# Editing a nanobody against a cohesin domain-containing protein

The target, a cohesin domain-containing protein from an uncultured Gemmatimonadota bacterium: MSITSFWHKTPRLRAARLLLAASVLALGACTDKGDSVAGIPRGAADGLYPQIVVSGAASTADLKLSLLRKPAGVMLGSYQGELSYDPAVLTLEQSSLPAGVEGVVNDEVAGKVRFVASAVEGVGEVPLLSIRFARRGAVDSKSFAVSFEEVSAAEDFTDLTPLVYGGAPAVSVTSR

The starting binder, a nanobody: EVQLVESGGGLVQAGGSLRLSCVASGIDIRHRLLAWYRQPPGNERDWVATIPHRGTLDADSVKGRFTVSRDNAKNTLYLQMNSLEPEDTATYYCWDFRNKIWGQGTLVTVSS

Backbone model:
């Protein structure tokens, strides 16, 4: 029974310590108990990694934005950002935040989707934003970009924004 | 038990400024997602600005002219409105996303 007090002042380190203990047991096989989480390079620093997954058909594209965690298990209490898309080939039809999340999506300007969200219970590793587009042309990874202005932890609203990977997001585009 | 009470509305000339207040009771606004909406005469309520834990998100029609802020000690949300235009004439409402509660509203009239 480890009740040592220093850990209560850094809840992210407490979660990381628990994950490390599990990893030591599992030979690195802890990388996957189901599907692999694409978008985090092996050997990458601890942090939060934006991921954009786009699927679609001839006339549609469905986008899901996620923020992948290393180590896994970080719950988000709030997040705010901006997603850019190519309005020459995409027209936004619908946007939504995940169930149980309160917030606003501002899609008033073609090519930009600005969002802010908060979650009382915290947000796990589910998509943070979903968008349906009408598609008029070819899309590829360069058709999309995202930045996060603010990200906070669920428990104590620790500022996680500095841990968000600042490079290009992992973008995956598939057609049916 | 949750209440939001807006105040500070009134008549102002175009180009003028006005500050609205929304006093909350029954909740602690510190980490609460709150927003300002407005309802122009004969129209639906339009989103104006949202204040999360950090930062703000504004509607494009008010960007650069309106500033949302909060005073946690007074449990109060503010909307500072500058460079007012006749199109800003509306009843302004405070909104609590969690409890889905509106305030009573405060009327802002901007004359030419």
């Amino acid at each position: 029974m480890s009740i040592t007090s220093f850990w209560h002042k850094t809840p992210r380190l407490r979660a990381a310590r628990l994950l490390l203990a599990a990893s030591v047991l599992a030979l690195g096989a802890c990388t996957d108990k189901g599907d692999s989480v694409a978008g985090i390079p092996r050997g990458a620093a601890d942090g939060l990694y934006p991921q954009i997954v786009v699927s679609g058909a001839a006339s549609t594209a469905d986008l899901k934005l996620s923020l992948l965690r290393k180590p896994a298990g970080v719950m988000l209490g709030s997040y705010q950002g901006e997603l850019s898309y190519d309005p020459a080939v995409l027209t936004l039809e619908q946007s939504s935040l995940p169930a149980g999340v309160e917030g606003v999506v501002n899609d008033e300007v073609a090519g930009k989707v600005r969002f802010v969200a908060s979650a009382v219970e915290g947000v796990g590793e589910v998509p943070l934003l979903s968008i349906r587009f009408a598609r008029r042309g070819a899309v590829d990874s360069k058709s999309f970009a995202v930045s996060f202005e603010e990200v906070s932890a669920a428990e104590d609203f620790t500022d996680l924004t500095p841990l968000v990977y600042g490079g290009a997001p992992a973008v995956s585009v598939t057609s049916r | 038990e949750v209440q939001l009470v807006e105040s500070g509305g009134g008549l102002v000339q175009a180009g003028g400024s006005l500050r609205l207040s929304c006093v909350a009771s029954g909740i602690d606004i510190r980490h609460r997602l709150l927003a300002w909406y407005r309802q122009p005469p004969g129209n639906e309520r339009d989103w104006v600005a949202t204040i999360p834990h950090r930062g703000t998100l504004d509607a494009d029609s008010v960007k650069g002219r309106f500033t949302v802020s909060r005073d946690n000690a007074k449990n109060t949300l503010y909307l500072q409105m500058n460079s007012l235009e006749p199109e800003d004439t509306a009843t302004y409402y405070c909104w609590d996303f969690r409890n889905k509660i509106w305030g009573q509203g405060t009327l802002v009239t901007v004359s030419s």

The target site is mostly strand, mixing hydrophobic residues (Val104, Val116) with polar and charged ones (Gln80, Glu102, Arg114, Glu150), while a loop contributes Phe157 and Asp159. Numbering is sequential along each chain, not an antibody scheme. All structures and binding outcomes here are computed predictions, not experimental measurements.

## 1. L57M + R98K

Binder Leu57 in CDR2 lies against target Arg114, Phe115 and Val116, and Arg98 in CDR3 against target Val120. What does replacing both do?

It is expected to enhance affinity greatly, making this variant the current lead. Lys98 keeps the old contact, while Met57 adds target Val104, perhaps because an unbranched chain reaches farther. Binder Arg54 also gains a salt bridge to target Asp159.

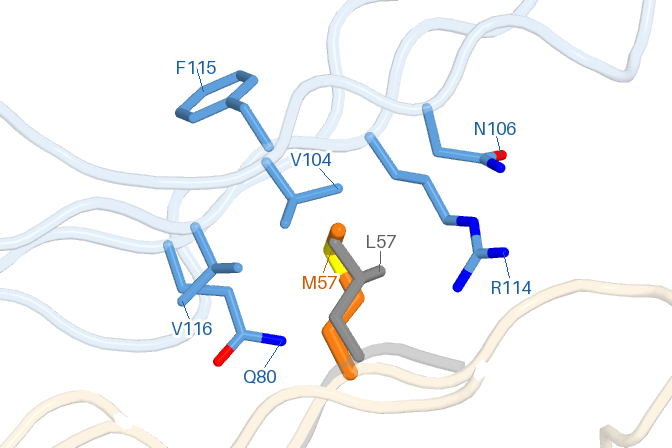
L57M near Val104, Arg114 and Val116, with the old side chain gray, the new one orange and target residues blue. These views use one predicted model apiece and draw its polar contacts as dashes; the text follows the consensus of the predictions, so the two can differ.

## 2. H53K + R54F

In CDR2, His53 touches target Phe157, while Arg54 forms salt bridges with target Glu150 and Asp159 and hydrogen bonds with Ser152 and the Phe157 backbone. How do lysine and phenylalanine compare?

The variant underperforms badly in silico. Lys53 still meets Phe157, but Phe54 rests against the two acids without any polar bonds, probably a poor trade.

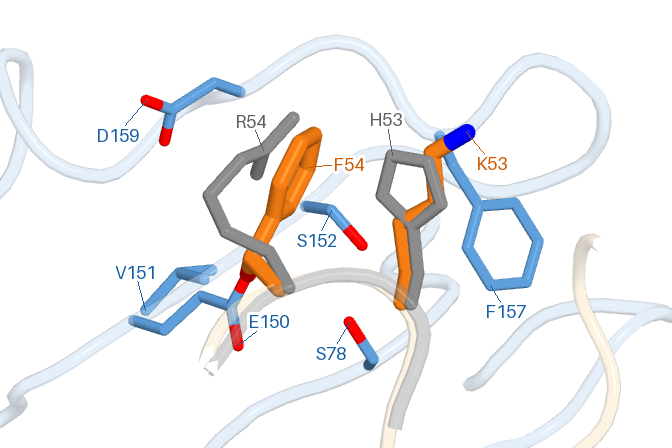
R54F and H53K near target Glu150, Ser152, Phe157 and Asp159.

## 3. L33N + K100S

Leu33 in CDR1 contacts target Ser118, and Lys100 in CDR3 pairs with target Glu102. What if both become small and polar?

By the score, the result is far inferior. No reliable pose emerges, so contacts cannot explain why.

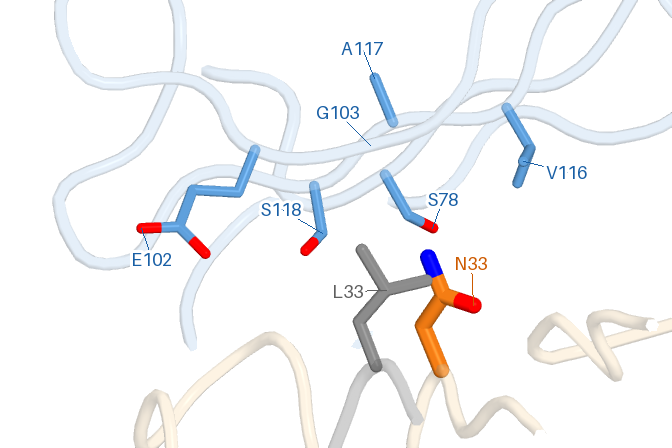
L33N near target Glu102, Val116 and Ser118.

## 4. F97L + K100H

Phe97 in CDR3 covers target Glu102, Gly103 and Val104, and Lys100 bridges to Glu102. How do leucine and histidine fare?

Affinity is expected to fall sharply. Leu97 misses Val104, His100 finds no stable partner, and the binder shifts. Either loss could contribute.

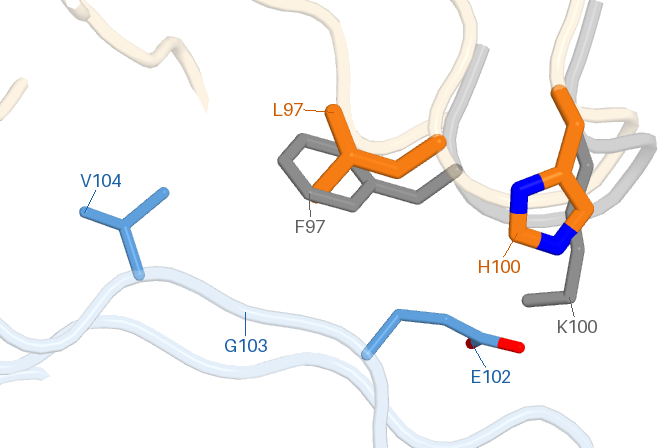
F97L and K100H near target Glu102, Gly103 and Val104.

## 5. L33I + T50R

Leu33 meets target Ser118, and Thr50 in CDR2 meets target Val116. What follows from isoleucine and arginine here?

This variant falls far behind the current lead in silico. Its pose is too uncertain to interpret, though arginine may be too bulky for the space beside Val116.

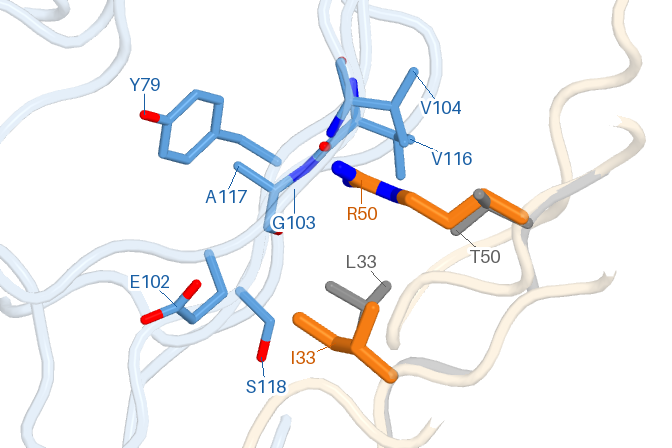
T50R and L33I, laid onto the earlier design's pose, near target Val104, Val116 and Ser118.

## 6. L33M + P52Y

Leu33 touches only target Ser118, and Pro52 in CDR2 only target Val116. What do longer side chains change?

The variant is superior by the score and becomes the current lead. Met33 adds target Glu102, Gly103 and Ala117. Tyr52 lies against target Ser78, Val116 and Glu150 and hydrogen bonds to Gln80 and Glu150. These gains apparently outweigh the contacts lost by binder His31, Lys98 and Lys100.

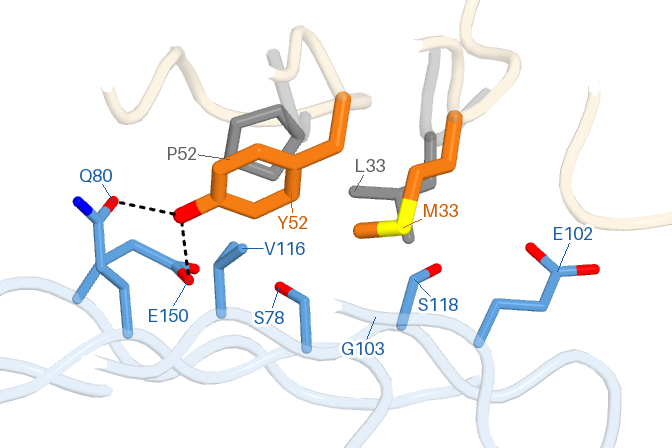
L33M and P52Y near target Gln80, Gly103, Val116 and Glu150.

## 7. A59Y + F97Y

Ala59 in CDR2 grazes target Glu108 and Arg114, while Phe97 spans target Glu102 to Val104. What happens with tyrosine at both?

The pair is expected to reduce affinity substantially. Tyr59 settles against Glu108, but Tyr97 loses Val104, possibly because its hydroxyl displaces the ring. Binder Arg54 also loses its bond to target Ser152.

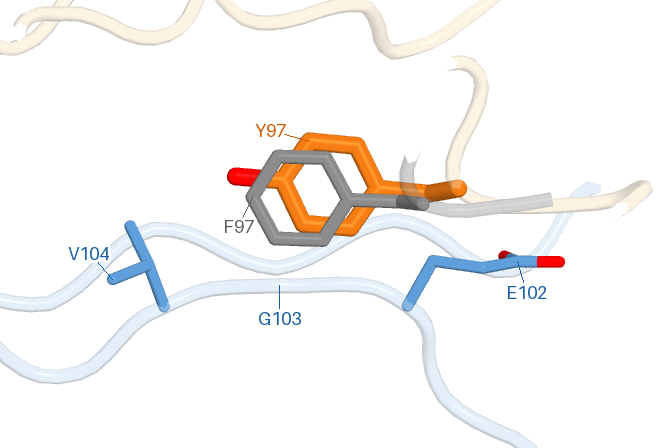
F97Y near target Glu102, Gly103 and Val104.

## 8. Y52D + K98V

Tyr52 bonds to target Gln80 and Glu150, whereas Lys98 only brushes target Glu102. What is the effect of aspartate and valine?

In silico, the variant underperforms by a wide margin. Val98 reaches target Val120, but Asp52 gives up all of tyrosine's contacts and brings a negative charge near Glu150, where repulsion is likely.

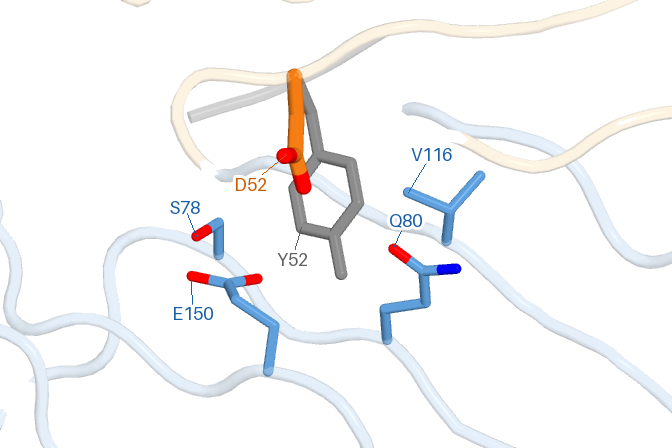
Y52D, with the old binder laid onto the new pose, near target Gln80, Val116 and Glu150.

## 9. H31M + R54K

His31 in CDR1 now lacks a lasting contact, while Arg54 bridges to target Glu150 and bonds to Ser152 and the Phe157 backbone. How do methionine and lysine perform?

Together they outperform the current lead in silico and are carried forward. Met31 meets Phe157. Lys54 lies against Glu150, Ser152 and Phe157, keeping the backbone bond but not the salt bridge or the Ser152 bond. Fuller coverage of the Phe157 ring may explain the gain.

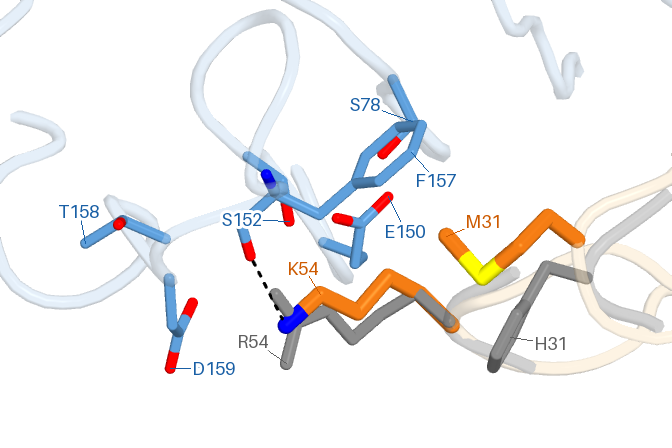
R54K and H31M near target Glu150, Ser152 and Phe157.

## 10. M31Y + F97K

Met31 rests on target Phe157, and Phe97 on target Glu102, Gly103 and Val104. Where do tyrosine and lysine leave the design?

It is inferior by the score. Tyr31 holds no contact and Lys97 merely skims Gly103, suggesting a cost from lost packing. Binder Asp96 also ends up near the like charge of Glu102.

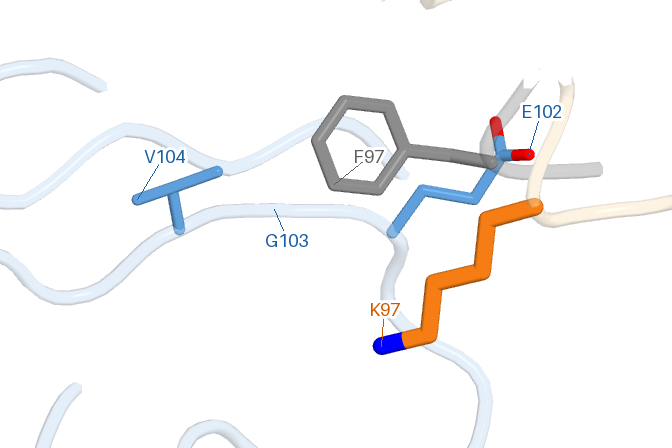
F97K near target Glu102, Gly103 and Val104.

## 11. T50Q + Y52K

Thr50 and Tyr52 share target Val116, and Tyr52 also bonds to target Gln80 and Glu150. What comes of glutamine and lysine?

A large drop in affinity is expected. Both keep Val116, and Lys52 bonds to target Ser78 and bridges to Glu150. However, the Gln80 bond disappears and binder Lys54 leaves target Phe157. Charge pairing seems not to compensate.

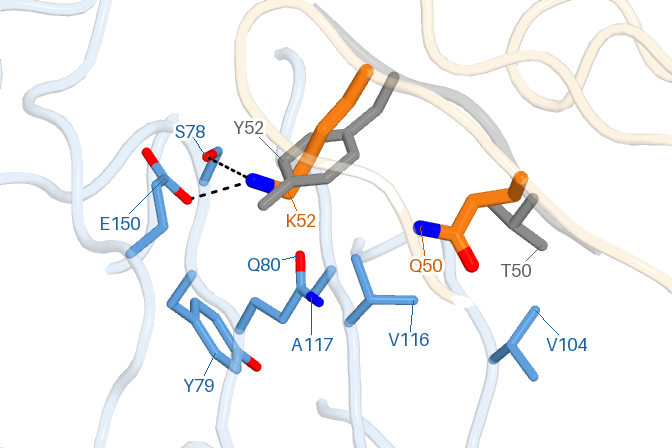
Y52K and T50Q near target Ser78, Gln80, Val116 and Glu150.

## 12. Y52R + H53S

Tyr52 links target Gln80, Val116 and Glu150, while His53 touches target Phe157. How does an arginine and serine pair rank?

The score puts it far below the current lead. Arg52 retains those three partners, with a salt bridge to Glu150, but Ser53 loses Phe157. The missing ring at either position could be responsible.

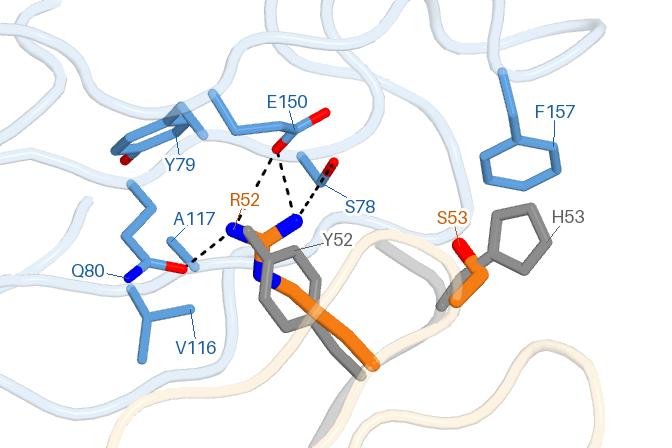
Y52R and H53S near target Gln80, Val116, Glu150 and Phe157.

## 13. T50I + D58E

Thr50 contacts target Val116, and Asp58 in CDR2 bonds through its backbone to target Arg114. What do slightly larger residues do?

They are expected to reduce affinity. Glu58 preserves the bond, and Ile50 adds target Gly103 and Val104. Yet binder Met33 loses Val116, and Met57 loses target Gln80 and Val104, so isoleucine may crowd its neighbours.

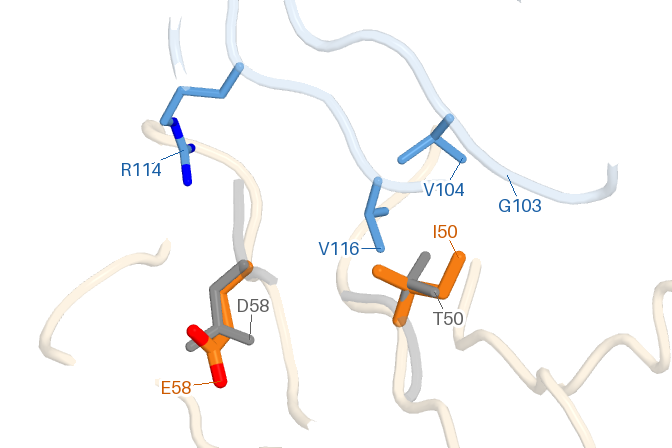
T50I and D58E near target Gly103, Val104, Arg114 and Val116.

## 14. M31W + Y52H

Met31 meets target Phe157, and Tyr52 contacts target Ser78, Gln80, Val116 and Glu150. What if both carry nitrogen-containing rings?

The variant underperforms in silico. Trp31 keeps Phe157, though binder Lys54 no longer packs there. His52 retains much of tyrosine's footprint but loses Ser78 and the hydrogen bond to Glu150, perhaps because it is shorter.

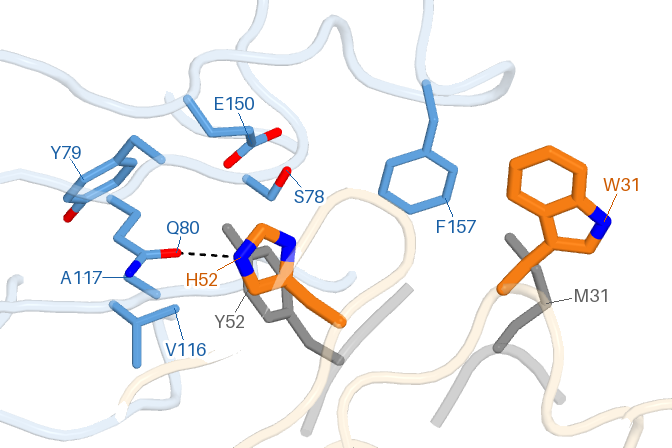
Y52H and M31W near target Gln80, Val116, Glu150 and Phe157.

## 15. M31Y + Y52G

Met31 sits on target Phe157, while Tyr52 stretches from target Gln80 to Glu150. How do tyrosine and glycine do in their place?

The outcome is far inferior by the score. Neither new residue maintains a contact, and glycine probably leaves a gap over target Val116.

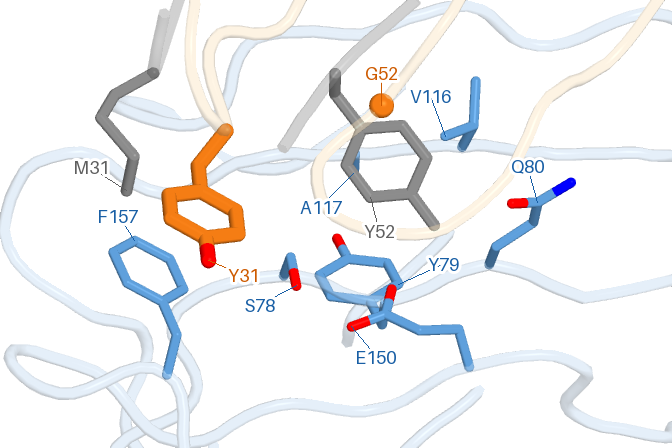
Y52G and M31Y near target Gln80, Val116, Glu150 and Phe157.

## The resulting design

Variant 9 is the best overall, carrying H31M + L33M + P52Y + R54K + L57M + R98K. It is far superior to the start by the score, and its interface is predicted with confidence.

Its sequence: EVQLVESGGGLVQAGGSLRLSCVASGIDIRMRMLAWYRQPPGNERDWVATIYHKGTMDADSVKGRFTVSRDNAKNTLYLQMNSLEPEDTATYYCWDFKNKIWGQGTLVTVSS

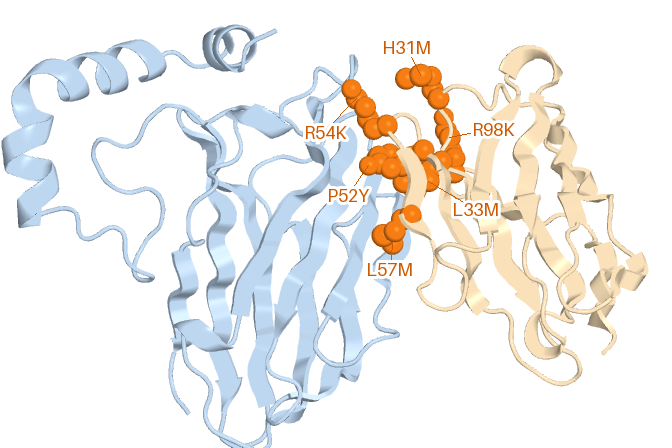
The whole final complex, with the target pale blue, the binder pale orange and side chains that differ from the start as orange spheres.

## What this target wants

Edits always came in pairs, so single-position preferences are inferences. The predictions favor flexible hydrophobic side chains on the target's strands: binder Met33 and Met57 around target Val116, with a compact Thr50 alongside. Binder Phe97 covers target Glu102 to Val104, and every replacement tried loses Val104.

At binder position 52 they favor tyrosine, which combines packing with hydrogen bonds to target Gln80 and Glu150. Binder Met31, His53 and Lys54 surround target Phe157, with position 54 apparently needing a long hydrogen-bond donor.

Unedited binder residues complete the interface: Trp47 meets target Val104 and Asn106, Asp60 bridges to target Lys112 and Arg114, and the backbones of Thr56 and Asp58 bond to target Gln80 and Arg114, respectively.

The predictions argue against an acid beside target Glu150, extra bulk at binder position 50, and trading the rings at binder positions 52 and 97 for charges, even when a salt bridge results.